# Substitutions in a nanobody against BolA

The nanobody covered a surface of the gammaproteobacterial cell division protein BolA made up of a helical stretch, the loop after it and the exposed edge of a β-strand. The structures and binding outcomes described here were all computed, with no affinity measurements behind them.

Target sequence: MITAEDIQQRLESGIEGAQAMVRLDGNKCLVAVASAAFEGLRSVKKQQLVYACLNELIASGELHAVSMHTYTPSEWESQKKLGIPGF

Starting nanobody: QVQLVESGGGSVQAGGSLRLSCAASGKTDNILWMGWFRQAPGKEREGVAALNTINGGTYYADSVKGRFTVSLDNAKNTVYLQMNSLKPEDTALYYCAALLSVGDDDNGTVMELYWGQGTQVTVSA

Here is the predicted structure of the unmutated complex.
């Protein structure tokens, strides 16, 4: 059985310097990920970095949906003051 | 807002072959992945084979490696599953699936699996 902690570890291991927050509801998860690796990237590139960490879980059917918010470090610090959407 | 239409199911004797097709239509620009799941009676739906539409990477369940091949025709947004050396244990309802990404930076992005209605594959001894 997949857990929110497993997903968090995959994200933090797969994306350089990443910090992640994860909620898991059955086979659907919400992730918030912050990393300098997102700086200067278009949205689709950020999405691909997150997807790459979770690909096996999606292909196996353990995850059916992933909702994500991606942040640069400066966006993360600012967003934390406002509240991370969904957390 | 994507529609997936499977075809190619049917009955075949053990050792035979079938080729499944799945055409995607509608808002297909954001498809990240296409693939196949199956569900046999009394069992949970399981992933069978999949293809990353961006980098071409593939996934196969251990039970089908070496026998099944997934491929994609990007121009037609169509994924295929070539099933060779079929066994009775491959009998199942086969579903096409696509992983789509929707949203923007301001509202967040959702990656979600969308499913076809399924096509039956029956393999008799």

Residues are numbered sequentially along each chain, not by an antibody convention. At the start, the binder's CDR3 paired with the target's backbone at His64, Val66 and Met68. Binder Trp33, Leu99 and Met111 gathered around target Tyr51, while Ile54 and Tyr59 of CDR2 met target Gln48 and Ala59, respectively. Each mutant was made from, and compared with, the best design so far, the incumbent.

## G103P

The G103P mutant was predicted to bind better and became the incumbent. Neither glycine nor proline at this CDR3 position made lasting contact with BolA, but binder Asp105 gained a hydrogen bond to target His69, and binder Asn107 bonded to the backbone of target Thr70. Proline restricts backbone motion and may have steadied the loop.

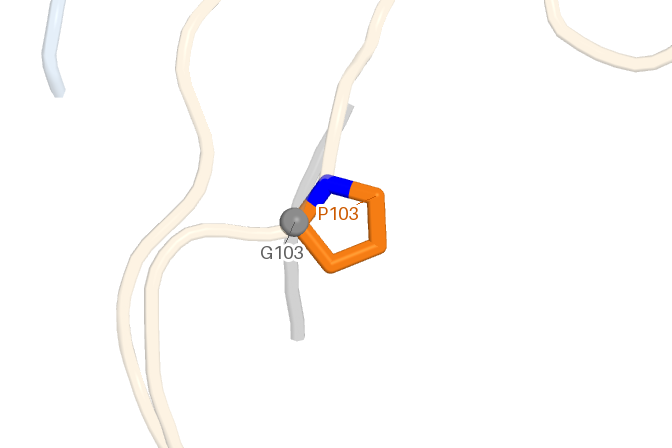
G103P, with no target residue near enough to draw; close-ups show the old side chain in gray, the new in orange and target residues in blue. In every panel, a dashed line is a polar contact in that particular model; some don't hold up in repeat predictions, and the text doesn't count them.

## Y59P and T109I

With Y59P in CDR2 and T109I in CDR3, the mutant ranked far lower and was dropped. Binder Tyr59 had rested against target Ala59 and Ser60, while Thr109 had hydrogen-bonded to target Gln47 and the Met68 backbone. The mutant could not be placed reliably on BolA, so its contacts were unknown, and neither substitution could be singled out.

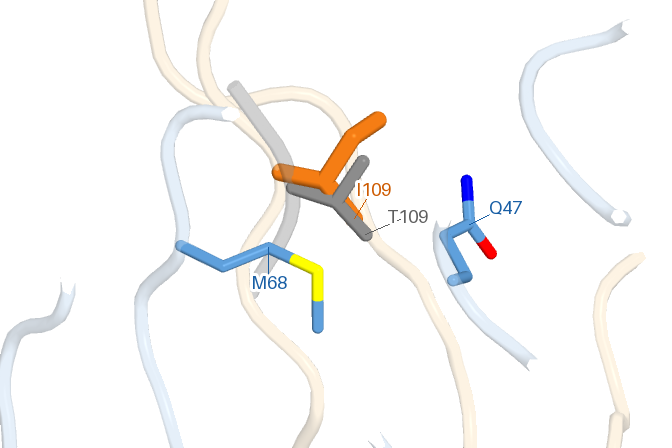
T109I with target Gln47 and Met68.

## Y59S

Y59S weakened the modelled interaction and was not kept. Where tyrosine had covered target Ala59 and Ser60, serine only grazed Ala59. A broad ring probably suits these small residues because it supplies contact surface that a short side chain cannot.

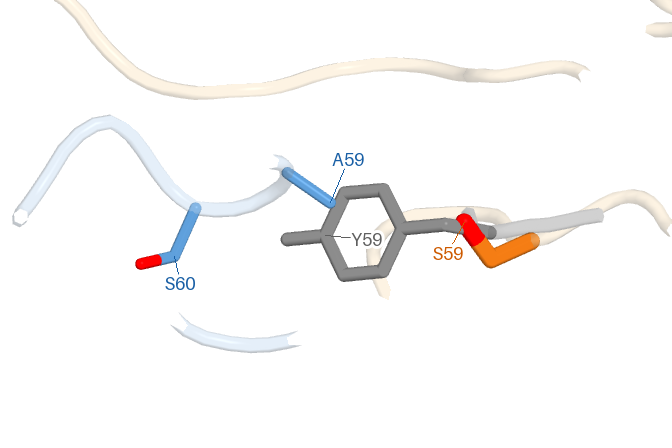
Y59S with target Ala59 and Ser60.

## D105G

D105G left the ranking about the same, and the incumbent stayed. The CDR3 aspartate had hydrogen-bonded to target His69, whereas glycine held no contact. That bond apparently contributed little.

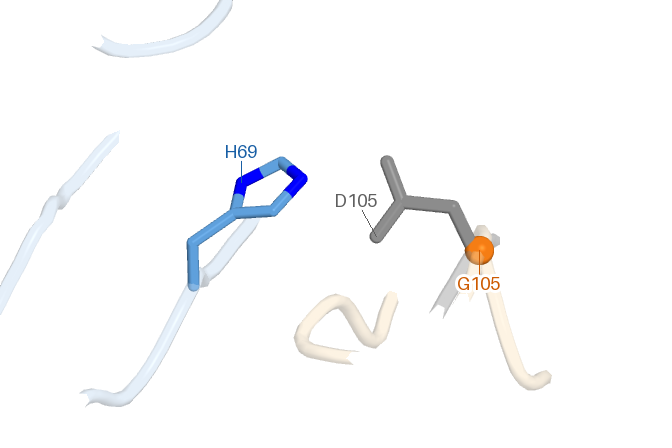
D105G with target His69.

## S101A and T109G

Predicted binding hardly changed with S101A and T109G, and neither was adopted. Both CDR3 positions lost their hydrogen bonds to target Gln47, though Gly109 kept the backbone pairing with Met68. Binder Leu32 gained contact with target Tyr51, and binder Asp106 with target Lys46, while Asp105 and Asn107 lost bonds. The two hydroxyls seemed dispensable, unless the new contacts compensated.

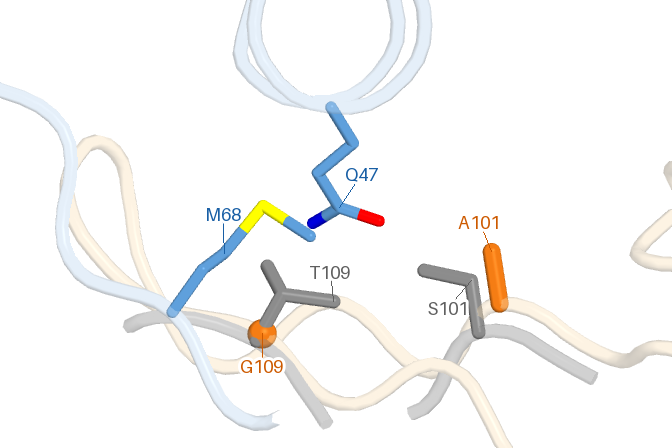
S101A and T109G with target Gln47 and Met68.

## T109R

The T109R mutant was predicted to bind worse and was set aside. Arginine preserved threonine's contacts with target Gln47 and Met68, but nearby binder Asn107 lost its hold on target Thr70 and Tyr71. The long, charged side chain may have disturbed the loop, although its own contacts did not explain the decline.

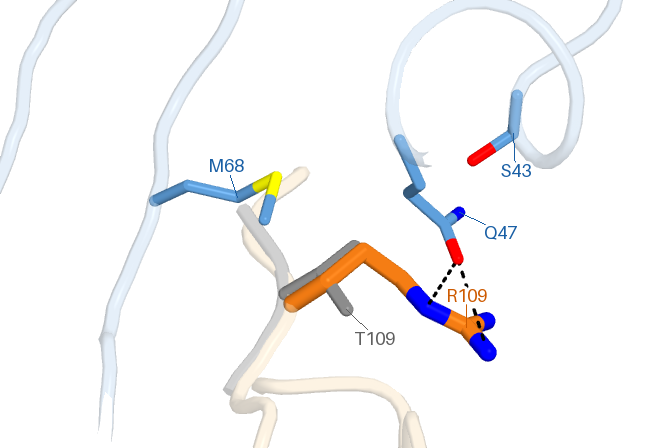
T109R with target Ser43, Gln47 and Met68.

## W33Q

W33Q, in CDR1, made the modelled interaction much stronger and joined G103P in the incumbent. Like tryptophan, glutamine hydrogen-bonded to target Tyr51 and lay against Tyr51 and Ala59, though it no longer reached Ile58. Binder Leu32 and Asn52 now met target Tyr51, and binder Ala50 met target Ala59. Removing the bulky indole plausibly let these neighbours settle against the helix. The gain came despite binder Asp105 and Asn107 losing their bonds to target His69 and Thr70.

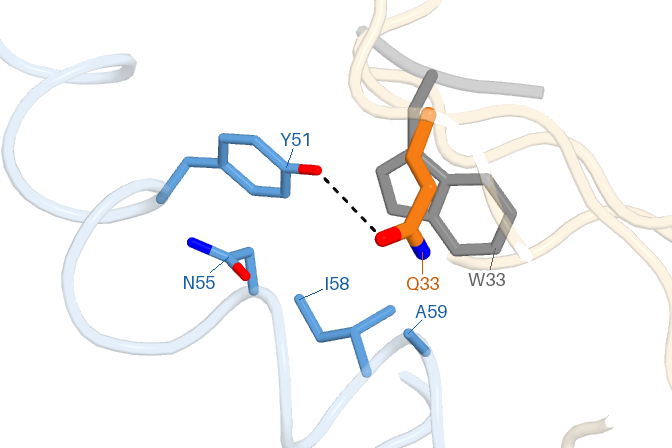
W33Q with target Tyr51, Asn55, Ile58 and Ala59.

## T109G and M111G

Combining T109G with M111G in CDR3 gave a mutant that ranked far lower and was discarded. Both glycines still paired with the target strand, but position 109 lost target Gln47, and methionine's packing against Tyr51, Val66 and Met68 disappeared. Gly111 made a backbone hydrogen bond to Tyr51 instead, while binder Gln33 and Asn52 lost contact with that ring. Since T109G had been tolerated in another pairing, the missing hydrophobic side chain at 111 was the likelier cause.

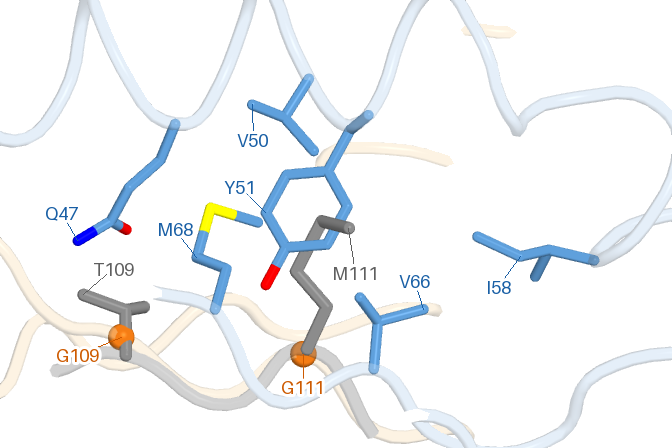
T109G and M111G with target Gln47, Val50, Tyr51, Ile58, Val66 and Met68.

## D106E

D106E made no appreciable difference to predicted binding and was not retained. The backbone of this CDR3 aspartate had bonded to target His69, which glutamate only brushed. This contact, too, appeared to matter little.

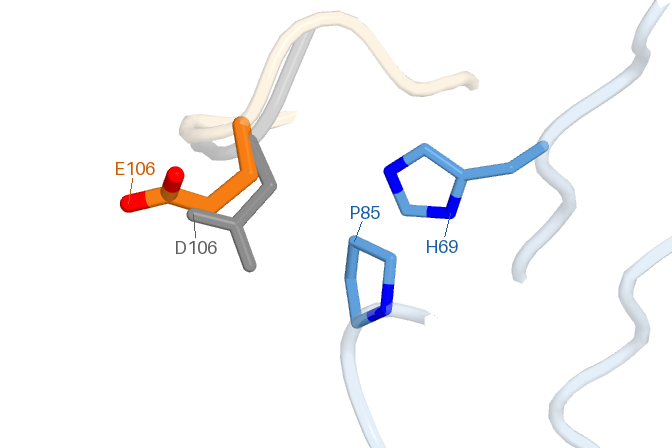
D106E with target His69 and Pro85.

## N107S

The N107S mutant ranked level with the incumbent, which remained. Asparagine and serine each made only glancing contact with target His69, so shortening this CDR3 side chain had little to disrupt.

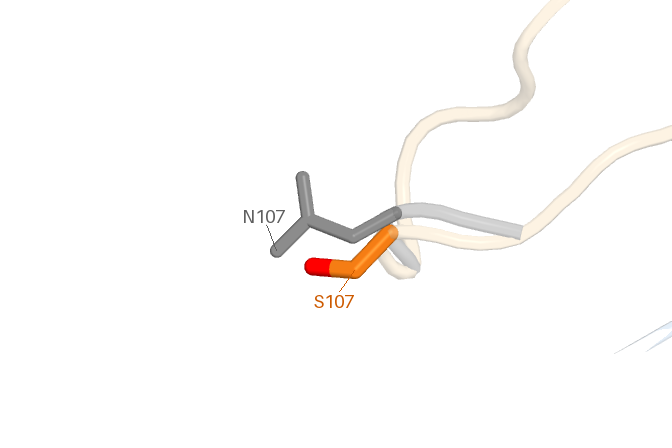
N107S, with no target residue close enough to draw.

## S101D

With S101D the modelled interaction got weaker, and serine was kept. Aspartate lost serine's hydrogen bond to target Gln47; binder Thr109 also lost its bond to Gln47, and binder Gln33 its packing with target Tyr51. Renewed CDR3 bonds to target His69 and Thr70 did not compensate. Because alanine had been tolerated here alongside T109G, the added charge or bulk was a more plausible cause than the missing hydroxyl.

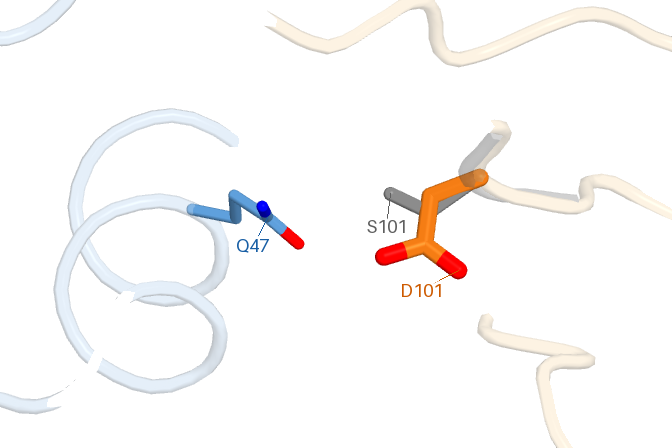
S101D with target Gln47.

## I54V

I54V, in CDR2, was predicted to bind about as well and was not carried forward. Valine sat against target Gln48 and Tyr51 just as isoleucine had, suggesting that either branched hydrophobic side chain sufficed.

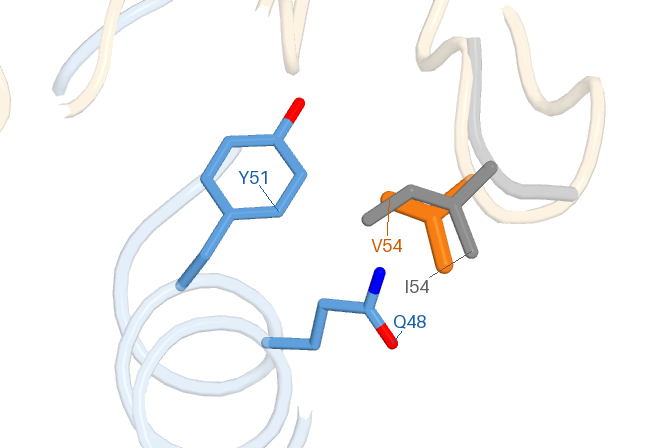
I54V with target Gln48 and Tyr51.

## G108F

The ranking held steady with G108F, leaving the incumbent in place. Glycine had scarcely reached target Met68 and His69, whereas phenylalanine lay across both and Ser67. Neighbouring CDR3 residues traded a bond to target His69 for bonds to Lys46 and Thr70. The contacts did not explain why the added surface brought no benefit.

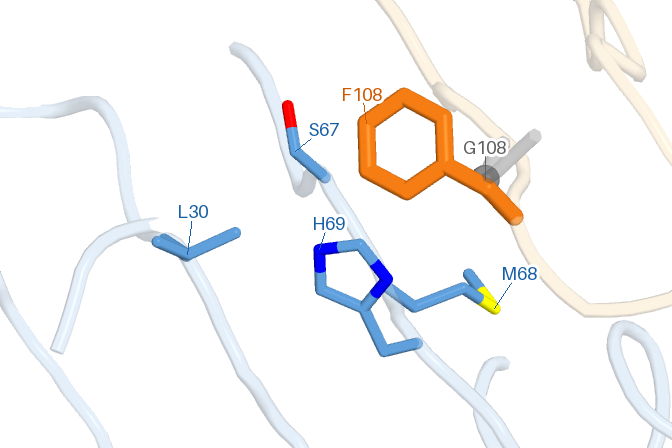
G108F with target Leu30, Ser67, Met68 and His69.

## D104Q

D104Q left the modelled interaction essentially unchanged and was not adopted. This CDR3 aspartate had only skimmed target Ser67, and glutamine made no persistent contact. Binder Asn107 regained target Thr70 and Tyr71, while binder Gln33 lost packing with target Tyr51 and Asp106 its bond to His69. These shifts may have offset each other.

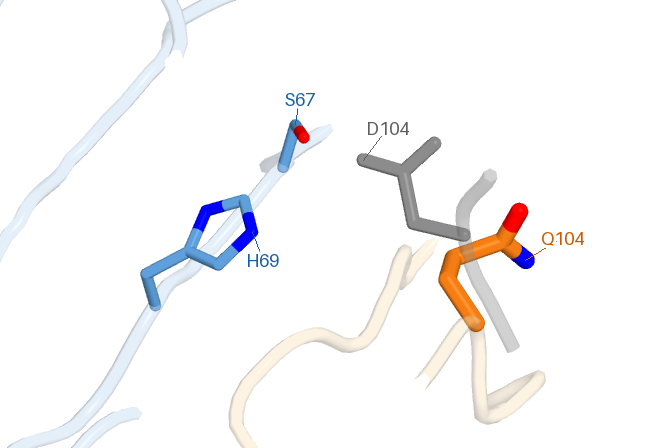
D104Q with target Ser67 and His69.

## L32F and M111L

The mutant carrying L32F and M111L ranked higher and became the incumbent. In CDR1, Leu32 had touched only target Tyr51, while phenylalanine extended to Gln47 and Gln48 as well. In CDR3, Leu111 kept methionine's contacts with target Tyr51 and Met68 and the backbone bond to Val66, but lost the side-chain contact with Val66. Wider coverage of the helix could explain the gain, though neither substitution was tested alone.

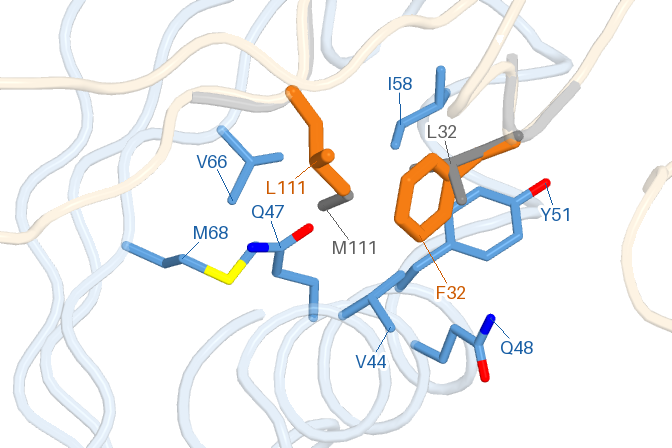
L32F and M111L with target Val44, Gln47, Gln48, Tyr51, Ile58, Val66 and Met68.

## N30G

Predicted binding was much the same after N30G, so asparagine stayed. Neither residue at this CDR1 position engaged the target consistently, which fitted the neutral result.

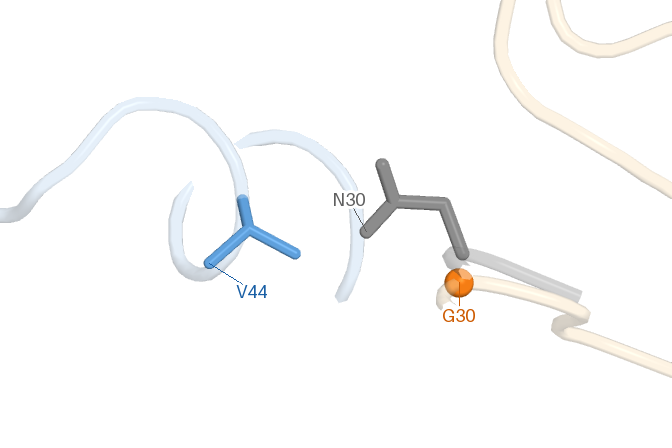
N30G with target Val44.

## D105H

The D105H mutant ranked alongside the incumbent and was not kept. Histidine, like aspartate in this background, made only marginal contact with target His69. As with glycine earlier, the negative charge seemed unnecessary.

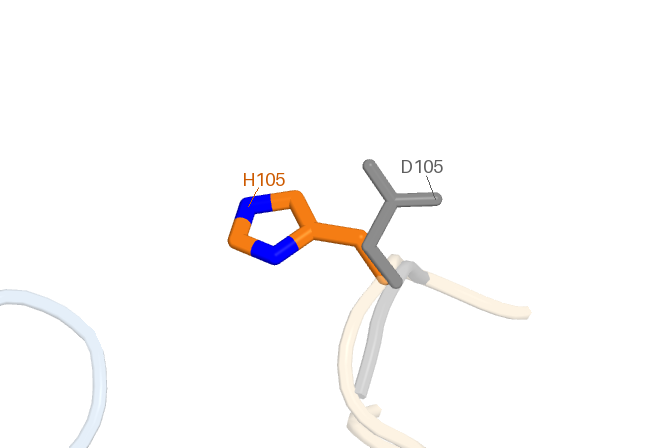
D105H, with no target residue close enough to draw.

## Q33M

Q33M had little effect on the modelled interaction, and glutamine was retained. Methionine gave up the hydrogen bond to target Tyr51, kept Ala59 and reached Ile58, while binder Ala50 lost contact with target Ala59. This suggested that glutamine's advantage over tryptophan lay more in its slim, flexible shape than in its polarity.

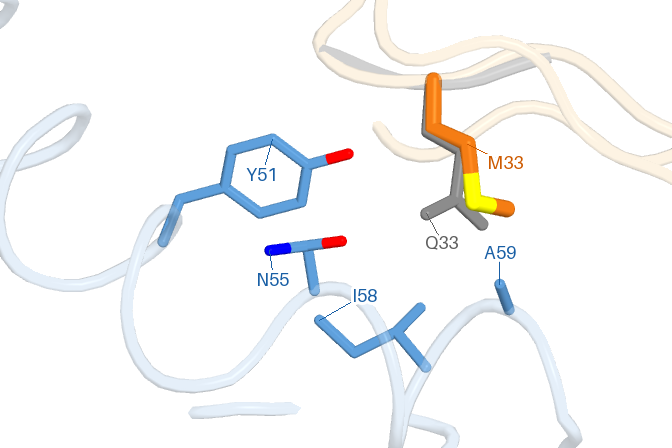
Q33M with target Tyr51, Asn55, Ile58 and Ala59.

## D105G and L111E

Together, D105G and L111E were predicted to bind far worse and were dropped. Binder Asp105 had been peripheral, whereas Leu111 had nestled against target Tyr51 and Met68. No trustworthy complex emerged, so new contacts could not be read. D105G alone had been neutral in an earlier background, pointing to the cost of putting a carboxylate in a hydrophobic site.

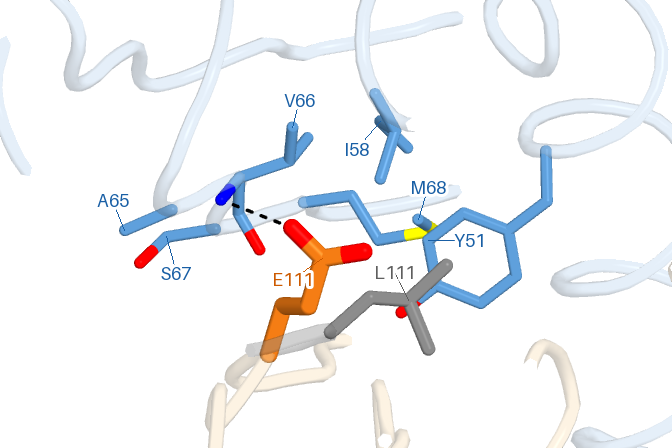
L111E with target Tyr51, Ile58, Ala65, Val66, Ser67 and Met68.

## The final design

The best design carried L32F, W33Q, G103P and M111L. It ranked far higher than the start, and its predicted interface was confident.

Final sequence: QVQLVESGGGSVQAGGSLRLSCAASGKTDNIFQMGWFRQAPGKEREGVAALNTINGGTYYADSVKGRFTVSLDNAKNTVYLQMNSLKPEDTALYYCAALLSVPDDDNGTVLELYWGQGTQVTVSA

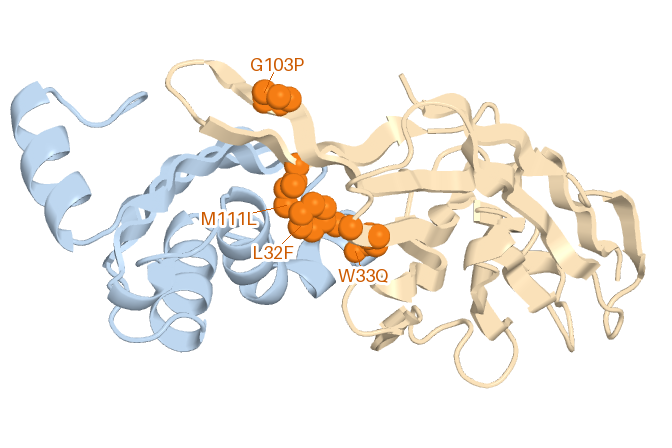
The final complex, with the target pale blue, the binder pale orange and side chains that differ from the start as orange spheres.

## What this target wants from a binder

The predictions favored a binder that surrounds target Tyr51 while pairing with the adjacent strand. Binder positions 109, 111 and 113 supplied backbone bonds to target Met68, Val66 and His64, and Leu99 and Leu113, never varied, covered target Ile58. Position 111 appeared to need a hydrophobic side chain such as leucine or methionine; glycine and glutamate there featured only in double mutants that ranked far lower.

Along the helix, the models preferred slender glutamine or methionine to tryptophan at binder position 33, and accepted isoleucine or valine at 54. Phenylalanine at 32 was favored in combination with Leu111. Binder Tyr59, over target Ala59 and Ser60, was worth keeping, and proline at 103 helped without steady contact of its own.

The predictions argued against serine at binder position 59, against Y59P combined with T109I, and against aspartate at 101 or arginine at 109, both beside target Gln47. The single substitutions tried at binder positions 30 and 104 to 108 made little difference, even when they added contacts.